# A minibinder against the toxin RelE

The starting design was a 77-residue minibinder, with a short N-terminal strand and three helices, that sat against a strand and the neighbouring helices of the toxin RelE. Nothing was tested at the bench: all structures and effects on binding described here are a model's predictions.

Target sequence: MSDAPTDSPAPYRVEVASPARRDLQRLPSRIVHAVIEFISGPLAGNPHRLSKPLRNDLAGLHSARRGDYRVLLRIDDPNHTIVVVRIDHRAHAYRT

Starting design: EKTFSIPPGIGKEAYGALKNWRKIKNRKEVKKAVKKAMKKRFKKLPKEERKRRKKEFKRNEKEIVDAVLRVYESLKQ

The predicted pose of the binder on its target:
Amino acid sequence: MSDAPTDSPAPYRVEVASPARRDLQRLPSRIVHAVIEFISGPLAGNPHRLSKPLRNDLAGLHSARRGDYRVLLRIDDPNHTIVVVRIDHRAHAYRT
Amino acid sequence: EKTFSIPPGIGKEAYGALKNWRKIKNRKEVKKAVKKAMKKRFKKLPKEERKRRKKEFKRNEKEIVDAVLRVYESLKQ
């Protein structure tokens, strides 16, 4: 007696860890909204397809690139959750 | 350890309200910014798609505004 129509893909829950929150607070406001759109939309919909596992010292993390920024995340499949741990922006970051 | 949640699947255009989040002063301004951002996005759509997207927004407006508000408040910490 189960819910037979559950084969629809559900998006992952999105959690943002404190280091990534601080990264967002440092980014230009226009980039912040673009990152939020990405992590809450496409990335949450299929994190395994849109990210690559990292190796060595970063094993256990995944990296997802979108344009000028990269998102580092942990994918917690048992809890259907992604945890965003860092957000790097390939800004013209040095000020010149 | 500490995290904040971002609801997935909320209309991605709504998060455009946060383009100027540093200048937003209160929760009421967040709601206005969401409506303004969504209206601007819908104007770029073909007429039939615009009708469909407006209906979706109206059905989910409270949830969408609440989601953007939670993100705004987390950024303000």
């Amino acid at each position: 007696m189960s819910d037979a129509p559950t084969d629809s893909p559900a998006p992952y829950r999105v959690e943002v860890a404190s280091p990534a929150r601080r990264d967002l607070q440092r980014l230009p406001s226009r980039i912040v909204h673009a990152v939020i759109e990405f992590i809450s939309g496409p990335l949450a919909g299929n994190p395994h397809r849109l990210s690559k596992p990292l190796r060595n010292d970063l094993a256990g993390l995944h990296s997802a690139r979108r344009g000028d920024y990269r998102v580092l995340l942990r994918i917690d499949d048992p809890n259907h959750t992604i945890v965003v741990v860092r957000i790097d922006h390939r800004a013209h970051a040095y000020r010149t | 350890e500490k995290t904040f949640s971002i609801p997935p699947g909320i209309g991605k255009e709504a998060y455009g309200a946060l383009k100027n989040w540093r200048k937003i002063k209160n929760r009421k301004e967040v709601k206005k910014a969401v409506k303004k951002a969504m209206k601007k996005r819908f104007k770029k759509l073909p007429k039939e798609e615009r009708k469909r997207r407006k209906k979706e927004f109206k059905r989910n407006e409270k949830e969408i505004v609440d989601a953007v508000l939670r993100v705004y408040e987390s950024l303000k910490q």

The binder's strand paired with the target's through backbone hydrogen bonds, from F4 to RelE V16 and from I6 to RelE V14, while T3 and S5 hydrogen-bonded to RelE E15. In the binder's first helix, K12 lay against RelE E37 and Y15 against RelE I36. The following loop placed K19, W21 and R22 along the stretch from RelE Q25 to H33, and L75 in the last helix rested on RelE L24.

Each design was made from the current lead, meaning the best design up to that point, and compared with it. Residues belong to the binder unless marked as RelE's or the target's.

## The loop facing RelE S29

N20D, in the loop after the first helix, was predicted to strengthen binding and became the current lead. Both asparagine and aspartate only grazed RelE S29, so the contacts did not explain the gain. The side chains are nearly the same size, which suggests that the new negative charge mattered, perhaps because this stretch of the target is rich in arginine.

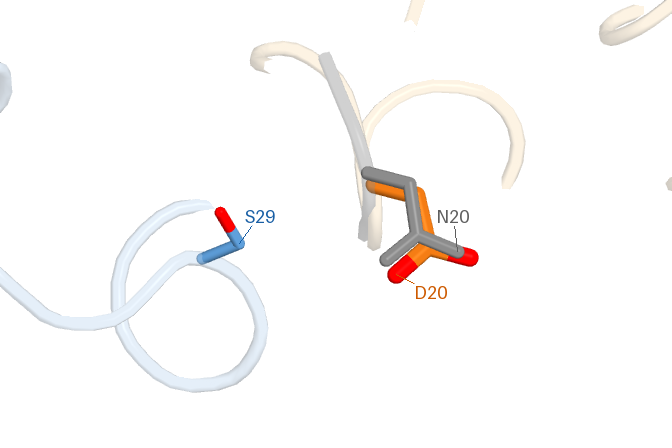
N20D beside RelE S29, with the old side chain in gray, the new one in orange and target residues in blue. Throughout, dashed lines are the polar contacts of just the one model drawn; some don't hold up in repeat predictions, and the text doesn't count them.

R22Y, in the same loop, came out far behind in the prediction. Arginine had hydrogen-bonded to the backbone of RelE Q25 and L27 and to RelE S29, whereas tyrosine simply leaned on that serine. A rigid ring with a single hydroxyl probably could not replace a flexible side chain that donates hydrogen bonds in several directions. R22 stayed.

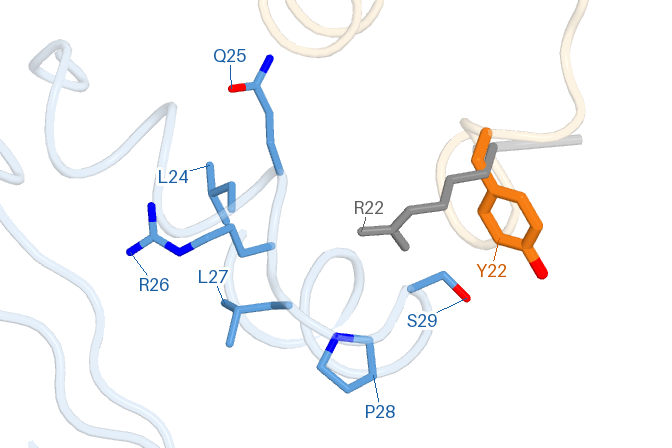
R22Y with the target segment from L24 to S29.

## The N-terminus and the paired strand

E1Q, at the tip of the chain, left predicted affinity about the same and was not kept. The glutamate had no steady contact with the target, and the glutamine only brushed RelE S18. P8 also came to rest on RelE Y12, with no evident benefit.

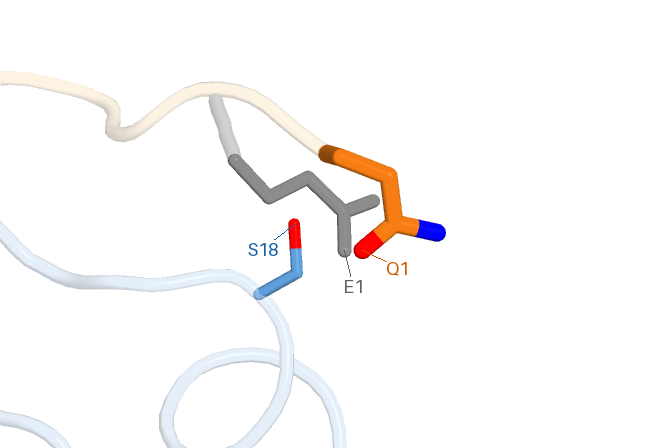
E1Q near RelE S18.

K2Q, one residue along, finished about level with the current lead in the prediction and was also set aside. Lysine and glutamine made the same hydrogen bonds to RelE S18. These came from the binder's backbone, which probably explains why removing the side chain's charge mattered so little.

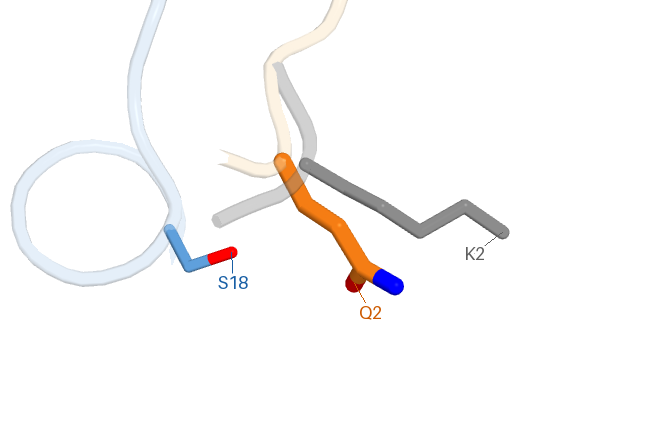
K2Q next to RelE S18.

With I6L, in the strand, predicted affinity fell, and the mutation was dropped. Leucine kept the backbone hydrogen bond to RelE V14 and the packing against RelE V14, V16 and I36, and it also reached RelE I39 and S40. Touching more of the target therefore did not help. One possible reason is that leucine lacks isoleucine's branch at the beta carbon, a feature that favors an extended strand.

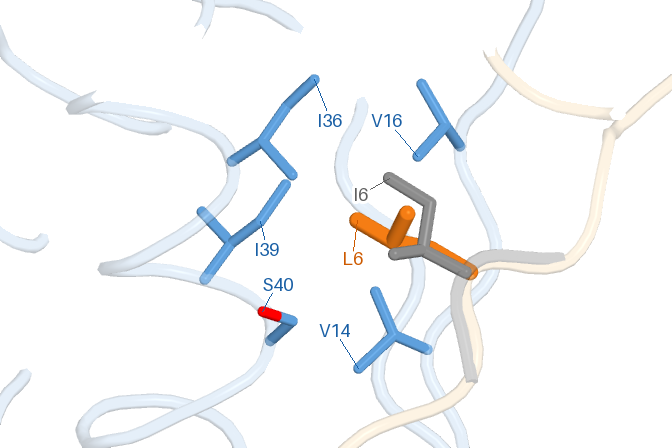
I6L among RelE V14, V16, I36, I39 and S40.

## The surface around RelE H33 and I36

K19V, in the loop after the first helix, was predicted to weaken binding, so lysine stayed. Its long side chain had lain against RelE H33, while valine barely reached RelE H33 and S29. Y15 also came off RelE I36, W21 came off RelE S29, and K2 lost a hydrogen bond to RelE S18, although the Q77 backbone gained one to RelE R21. A short, branched residue may have changed how the loop was seated.

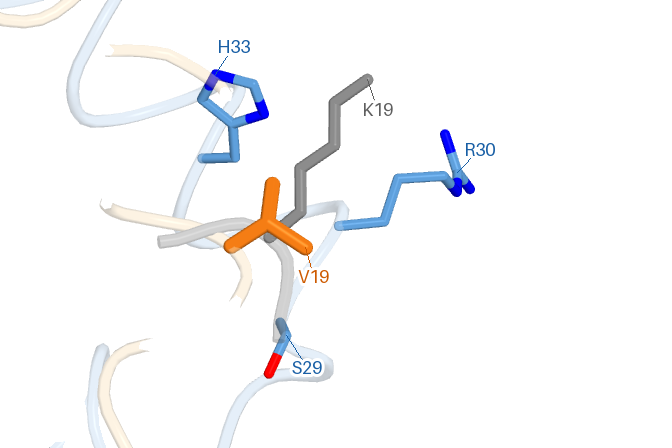
K19V with RelE S29, R30 and H33.

V71I, in the last helix, fell behind the current lead in the prediction and was discarded. Either residue made only glancing contact with RelE I36, and the differences lay elsewhere. L18 settled on RelE H33 and I36 and the G11 backbone bonded to RelE S40, but Y15 lost its packing on RelE I36, as did W21 on RelE S29. The added bulk may have shifted nearby parts of the binder at the expense of these aromatic contacts.

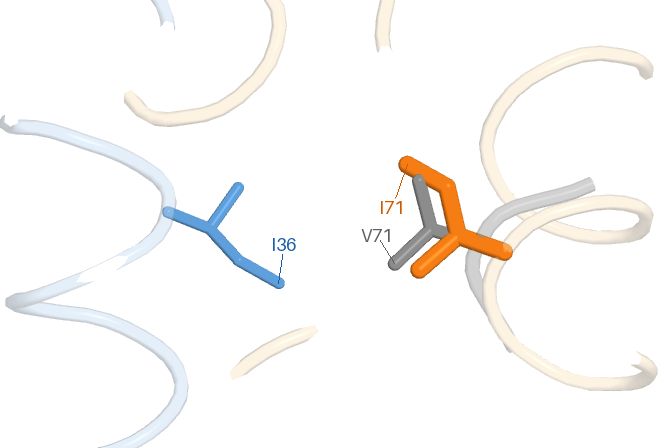
V71I near RelE I36.

I6V, back in the strand, raised predicted affinity and joined N20D in the current lead. Valine kept the backbone hydrogen bond to RelE V14 and the packing on RelE V14 and I36, but no longer packed against RelE V16. Y15 gained a contact with RelE S40, while G9 lost its backbone bond to that residue. Taken with I6L, this suggests that the site suited a compact, beta-branched side chain more than one with a long reach.

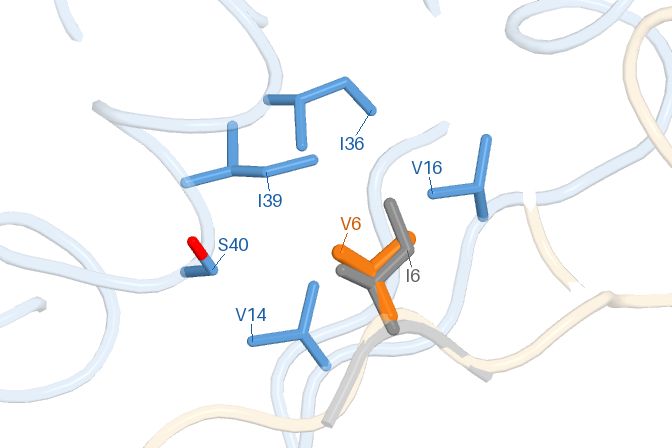
I6V among RelE V14, V16, I36, I39 and S40.

## The N-terminal end of the strand

E1Q, made this time on the lead containing V6, caused no real change in predicted binding and was not adopted. Here the terminal glutamate had formed a salt bridge with RelE R74, and glutamine had no lasting contact with the target. An ion pair at a mobile chain end probably contributed little, since water competes well for both charges.

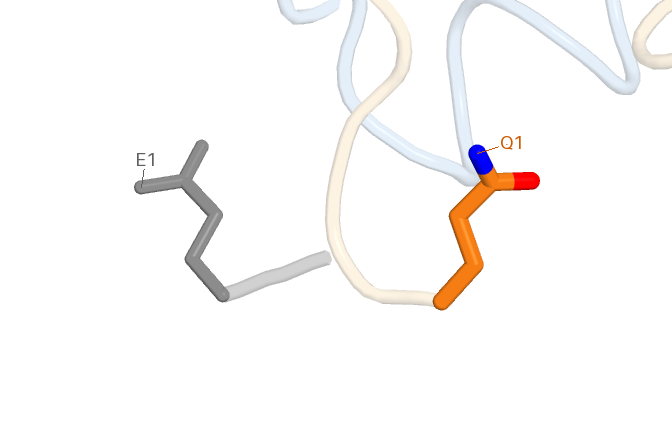
E1Q with the old binder laid onto the new pose and no target residue close enough to be drawn.

Predicted affinity dropped with T3S, in the strand, and threonine was retained. Serine preserved the hydrogen bond to RelE E15 but gave up the packing against RelE E15, V16 and A17. K2 also lost its backbone pairing with RelE S18, while the E1 backbone picked up a bond to that residue. Threonine's methyl group seemed to matter, plausibly both for covering the target's strand and for keeping the binder's extended.

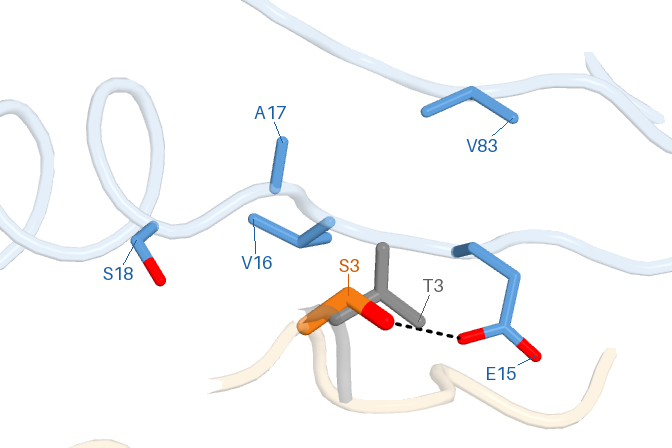
T3S with RelE E15, V16, A17, S18 and V83.

## Along the target's helices

R22L, in the loop after the first helix, was predicted to weaken binding greatly and was rejected. Arginine's hydrogen bonds to RelE S29 and to the backbone of RelE Q25 and L27 disappeared, and leucine found no stable contact in their place. As with tyrosine, the likely cost was leaving the polar groups of this target turn without a partner.

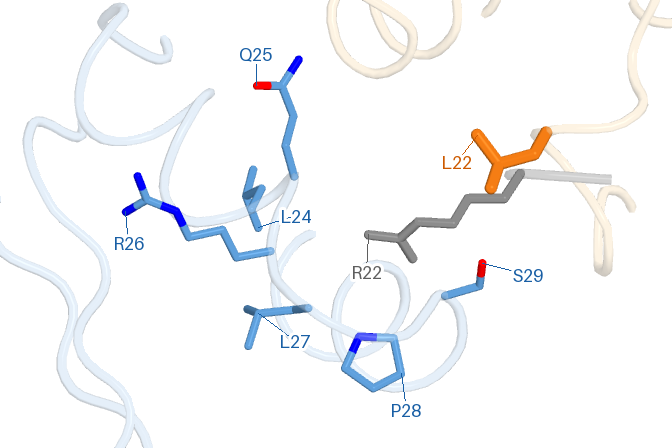
R22L with the target segment from L24 to S29.

K12S, in the first helix, came out ahead in the prediction and was carried forward with N20D and I6V. Lysine had rested on RelE E37, whereas serine sat against RelE S40. G9 regained its backbone bond with RelE S40, and the Y15 backbone bonded to RelE H33. In exchange, packing was lost between V6 and RelE I36, K19 and RelE H33, and L75 and RelE V32, and E13 came close to the like-charged RelE E37. The smaller residue may have let the helix settle where backbone hydrogen bonds outweighed those costs.

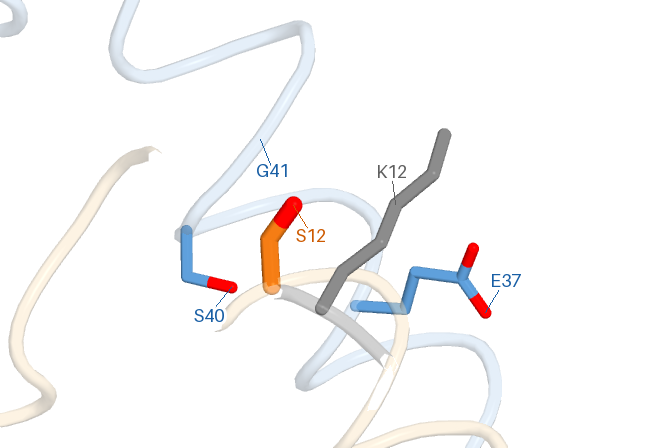
K12S facing RelE E37, S40 and G41.

On this new lead, the loop mutation R22M lowered predicted affinity and was not kept. Arginine had been bonding to the backbone of RelE Q25 and to RelE S29, while methionine only skimmed the serine. Contacts also shifted elsewhere: the backbone bonds from G9 and Y15 were lost, and one from G16 to RelE E37 appeared. Methionine is long and flexible but has no side-chain hydrogen-bond donor, so reach alone appeared insufficient.

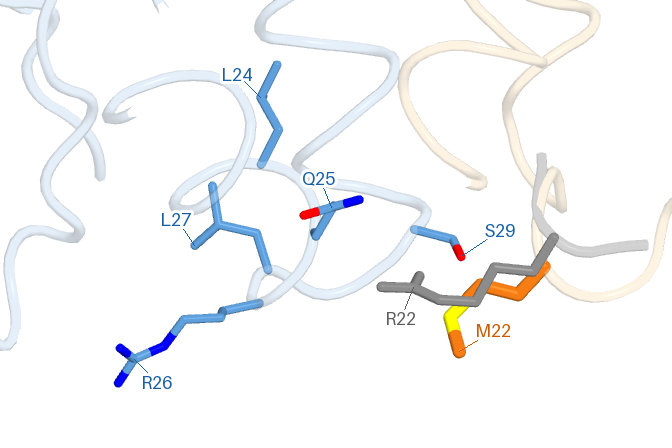
R22M with RelE L24, Q25, R26, L27 and S29.

R22L, repeated with S12 in place, trailed the current lead in the prediction, though by less than it had trailed the earlier one. Leucine now packed against RelE S29 but again could not make arginine's hydrogen bonds. Y15 and L18 lost contacts with RelE H33, while K19 regained one. Arginine stayed, and its polar tip remained the simplest explanation for its advantage.

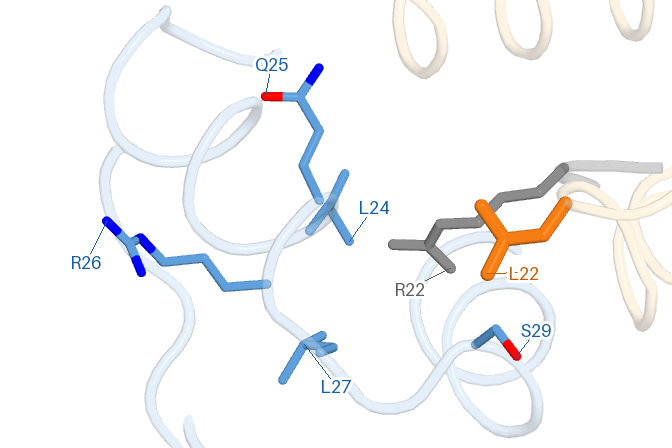
R22L with RelE L24, Q25, R26, L27 and S29.

With L75S, in the last helix, predicted affinity fell sharply, and leucine was retained. It had packed against RelE L24 while its backbone bonded to RelE Q25. The serine variant could not be placed reliably on the target, so its contacts are unknown. Replacing leucine with a small polar residue plausibly removed a hydrophobic anchor for this end of the binder.

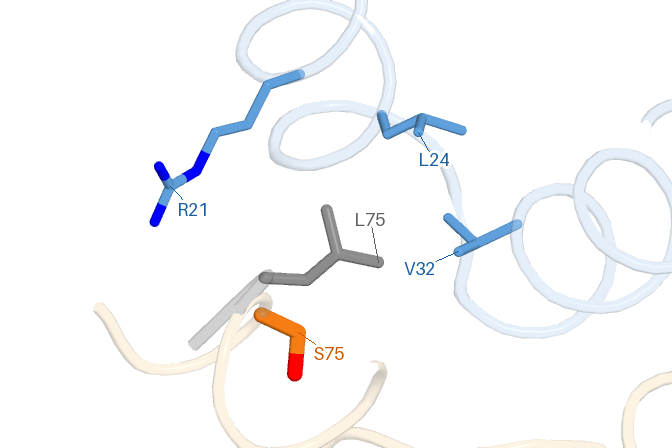
L75S laid onto the earlier design's pose, with RelE R21, L24 and V32.

## The loops flanking the binder's first helix

D20E, in the loop after the helix, was predicted to weaken binding and was set aside. In the current lead, aspartate both hydrogen-bonded to and packed against RelE S29, which glutamate hardly touched. W21 also lost its packing and backbone bond with RelE H33, although V6 and L18 gained packing on RelE I36. Since the charge was unchanged, the extra length was the likely problem.

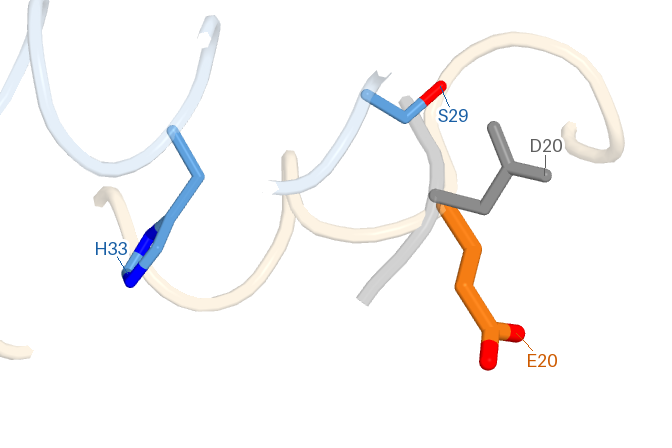
D20E beside RelE S29 and H33.

D20I came out behind in the prediction, leaving the lead unchanged. Isoleucine lost aspartate's hold on RelE S29 and made no steady contact of its own. S12 moved from RelE S40 to RelE E37, and G9 lost its backbone bond with RelE S40. A branched, nonpolar side chain cannot hydrogen-bond to a serine and may also have suited the loop poorly.

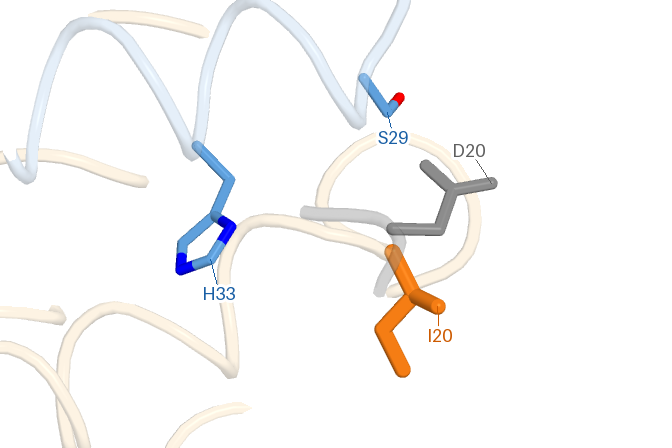
D20I beside RelE S29 and H33.

D20N restored the starting residue, and predicted affinity fell. Asparagine did not keep up the contact with RelE S29, and Y15 and L18 lost their contacts with RelE H33. Renewed packing by V6 and K19 apparently did not compensate. Aspartate stayed, and the variants at this position together suggested that both its negative charge and its short length counted.

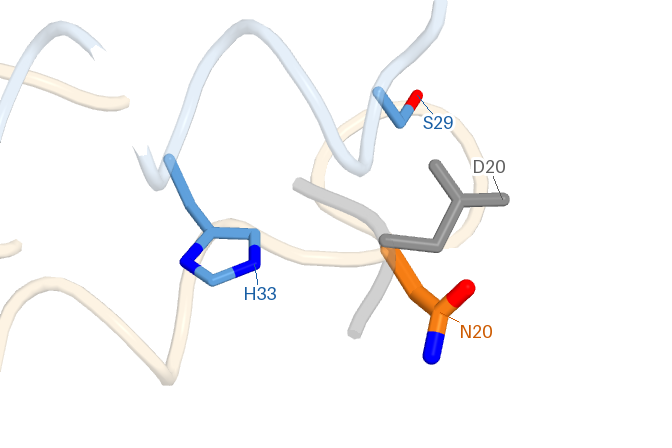
D20N beside RelE S29 and H33.

G9A, in the loop between the strand and the first helix, was predicted to weaken binding by a large margin and was not kept. Alanine retained the backbone hydrogen bond with RelE S40 and added packing on RelE P11. The salt bridge from E1 to RelE R74 was lost, but E1Q had removed that without apparent cost, so the contacts did not account for the result. This turn may need a backbone shape or a close approach that only glycine allows easily.

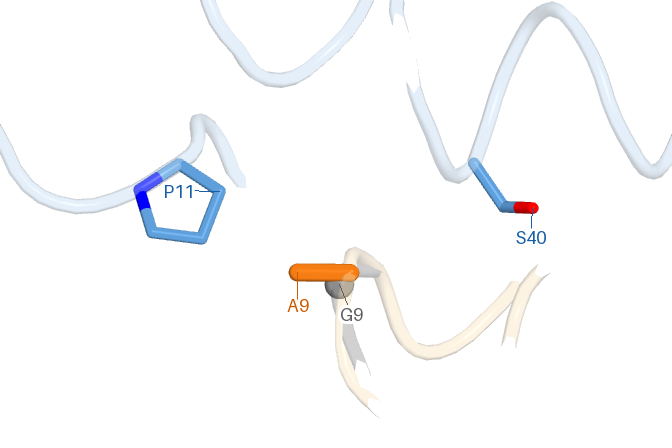
G9A with RelE P11 and S40.

## The whole interface

The best design overall carried I6V, K12S and N20D. It came out far ahead of the starting design in the prediction, and its interface was modelled with confidence.

Final design: EKTFSVPPGIGSEAYGALKDWRKIKNRKEVKKAVKKAMKKRFKKLPKEERKRRKKEFKRNEKEIVDAVLRVYESLKQ

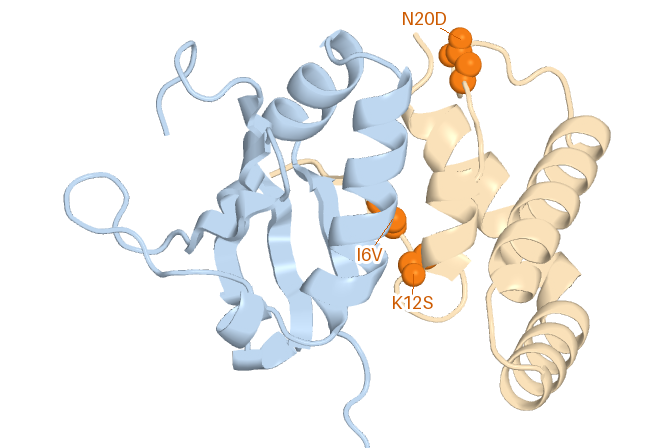
The final complex, with RelE in pale blue, the binder in pale orange and the side chains that differ from the start as orange spheres.

The predictions favored a binder that pairs its backbone with RelE V14 to S18 and also covers the adjacent helices. In the strand they preferred compact, beta-branched residues: threonine at position 3, against RelE E15 to A17, and valine at position 6, against RelE V14. Near RelE S40 they preferred small residues, with glycine at position 9 and serine at position 12.

Around RelE Q25 to S29, the predictions favored specific polar partners, namely a short acidic residue at position 20 and arginine's hydrogen-bond donors at position 22, with a hydrophobic leucine at position 75 against RelE L24. In the final model, Y15, L18, W21 and Y72 also covered the surface around RelE H33 and I36, and R41 formed a salt bridge with RelE E37, though none of these positions was mutated.

Glutamine was tolerated at positions 1 and 2. The changes to avoid, judged by the largest predicted losses, were replacing R22 with tyrosine or leucine, making position 75 small and polar, and adding even a methyl group at position 9. The predictions also disfavored the conservative swaps T3S, I6L, D20E and V71I, as well as valine in place of K19.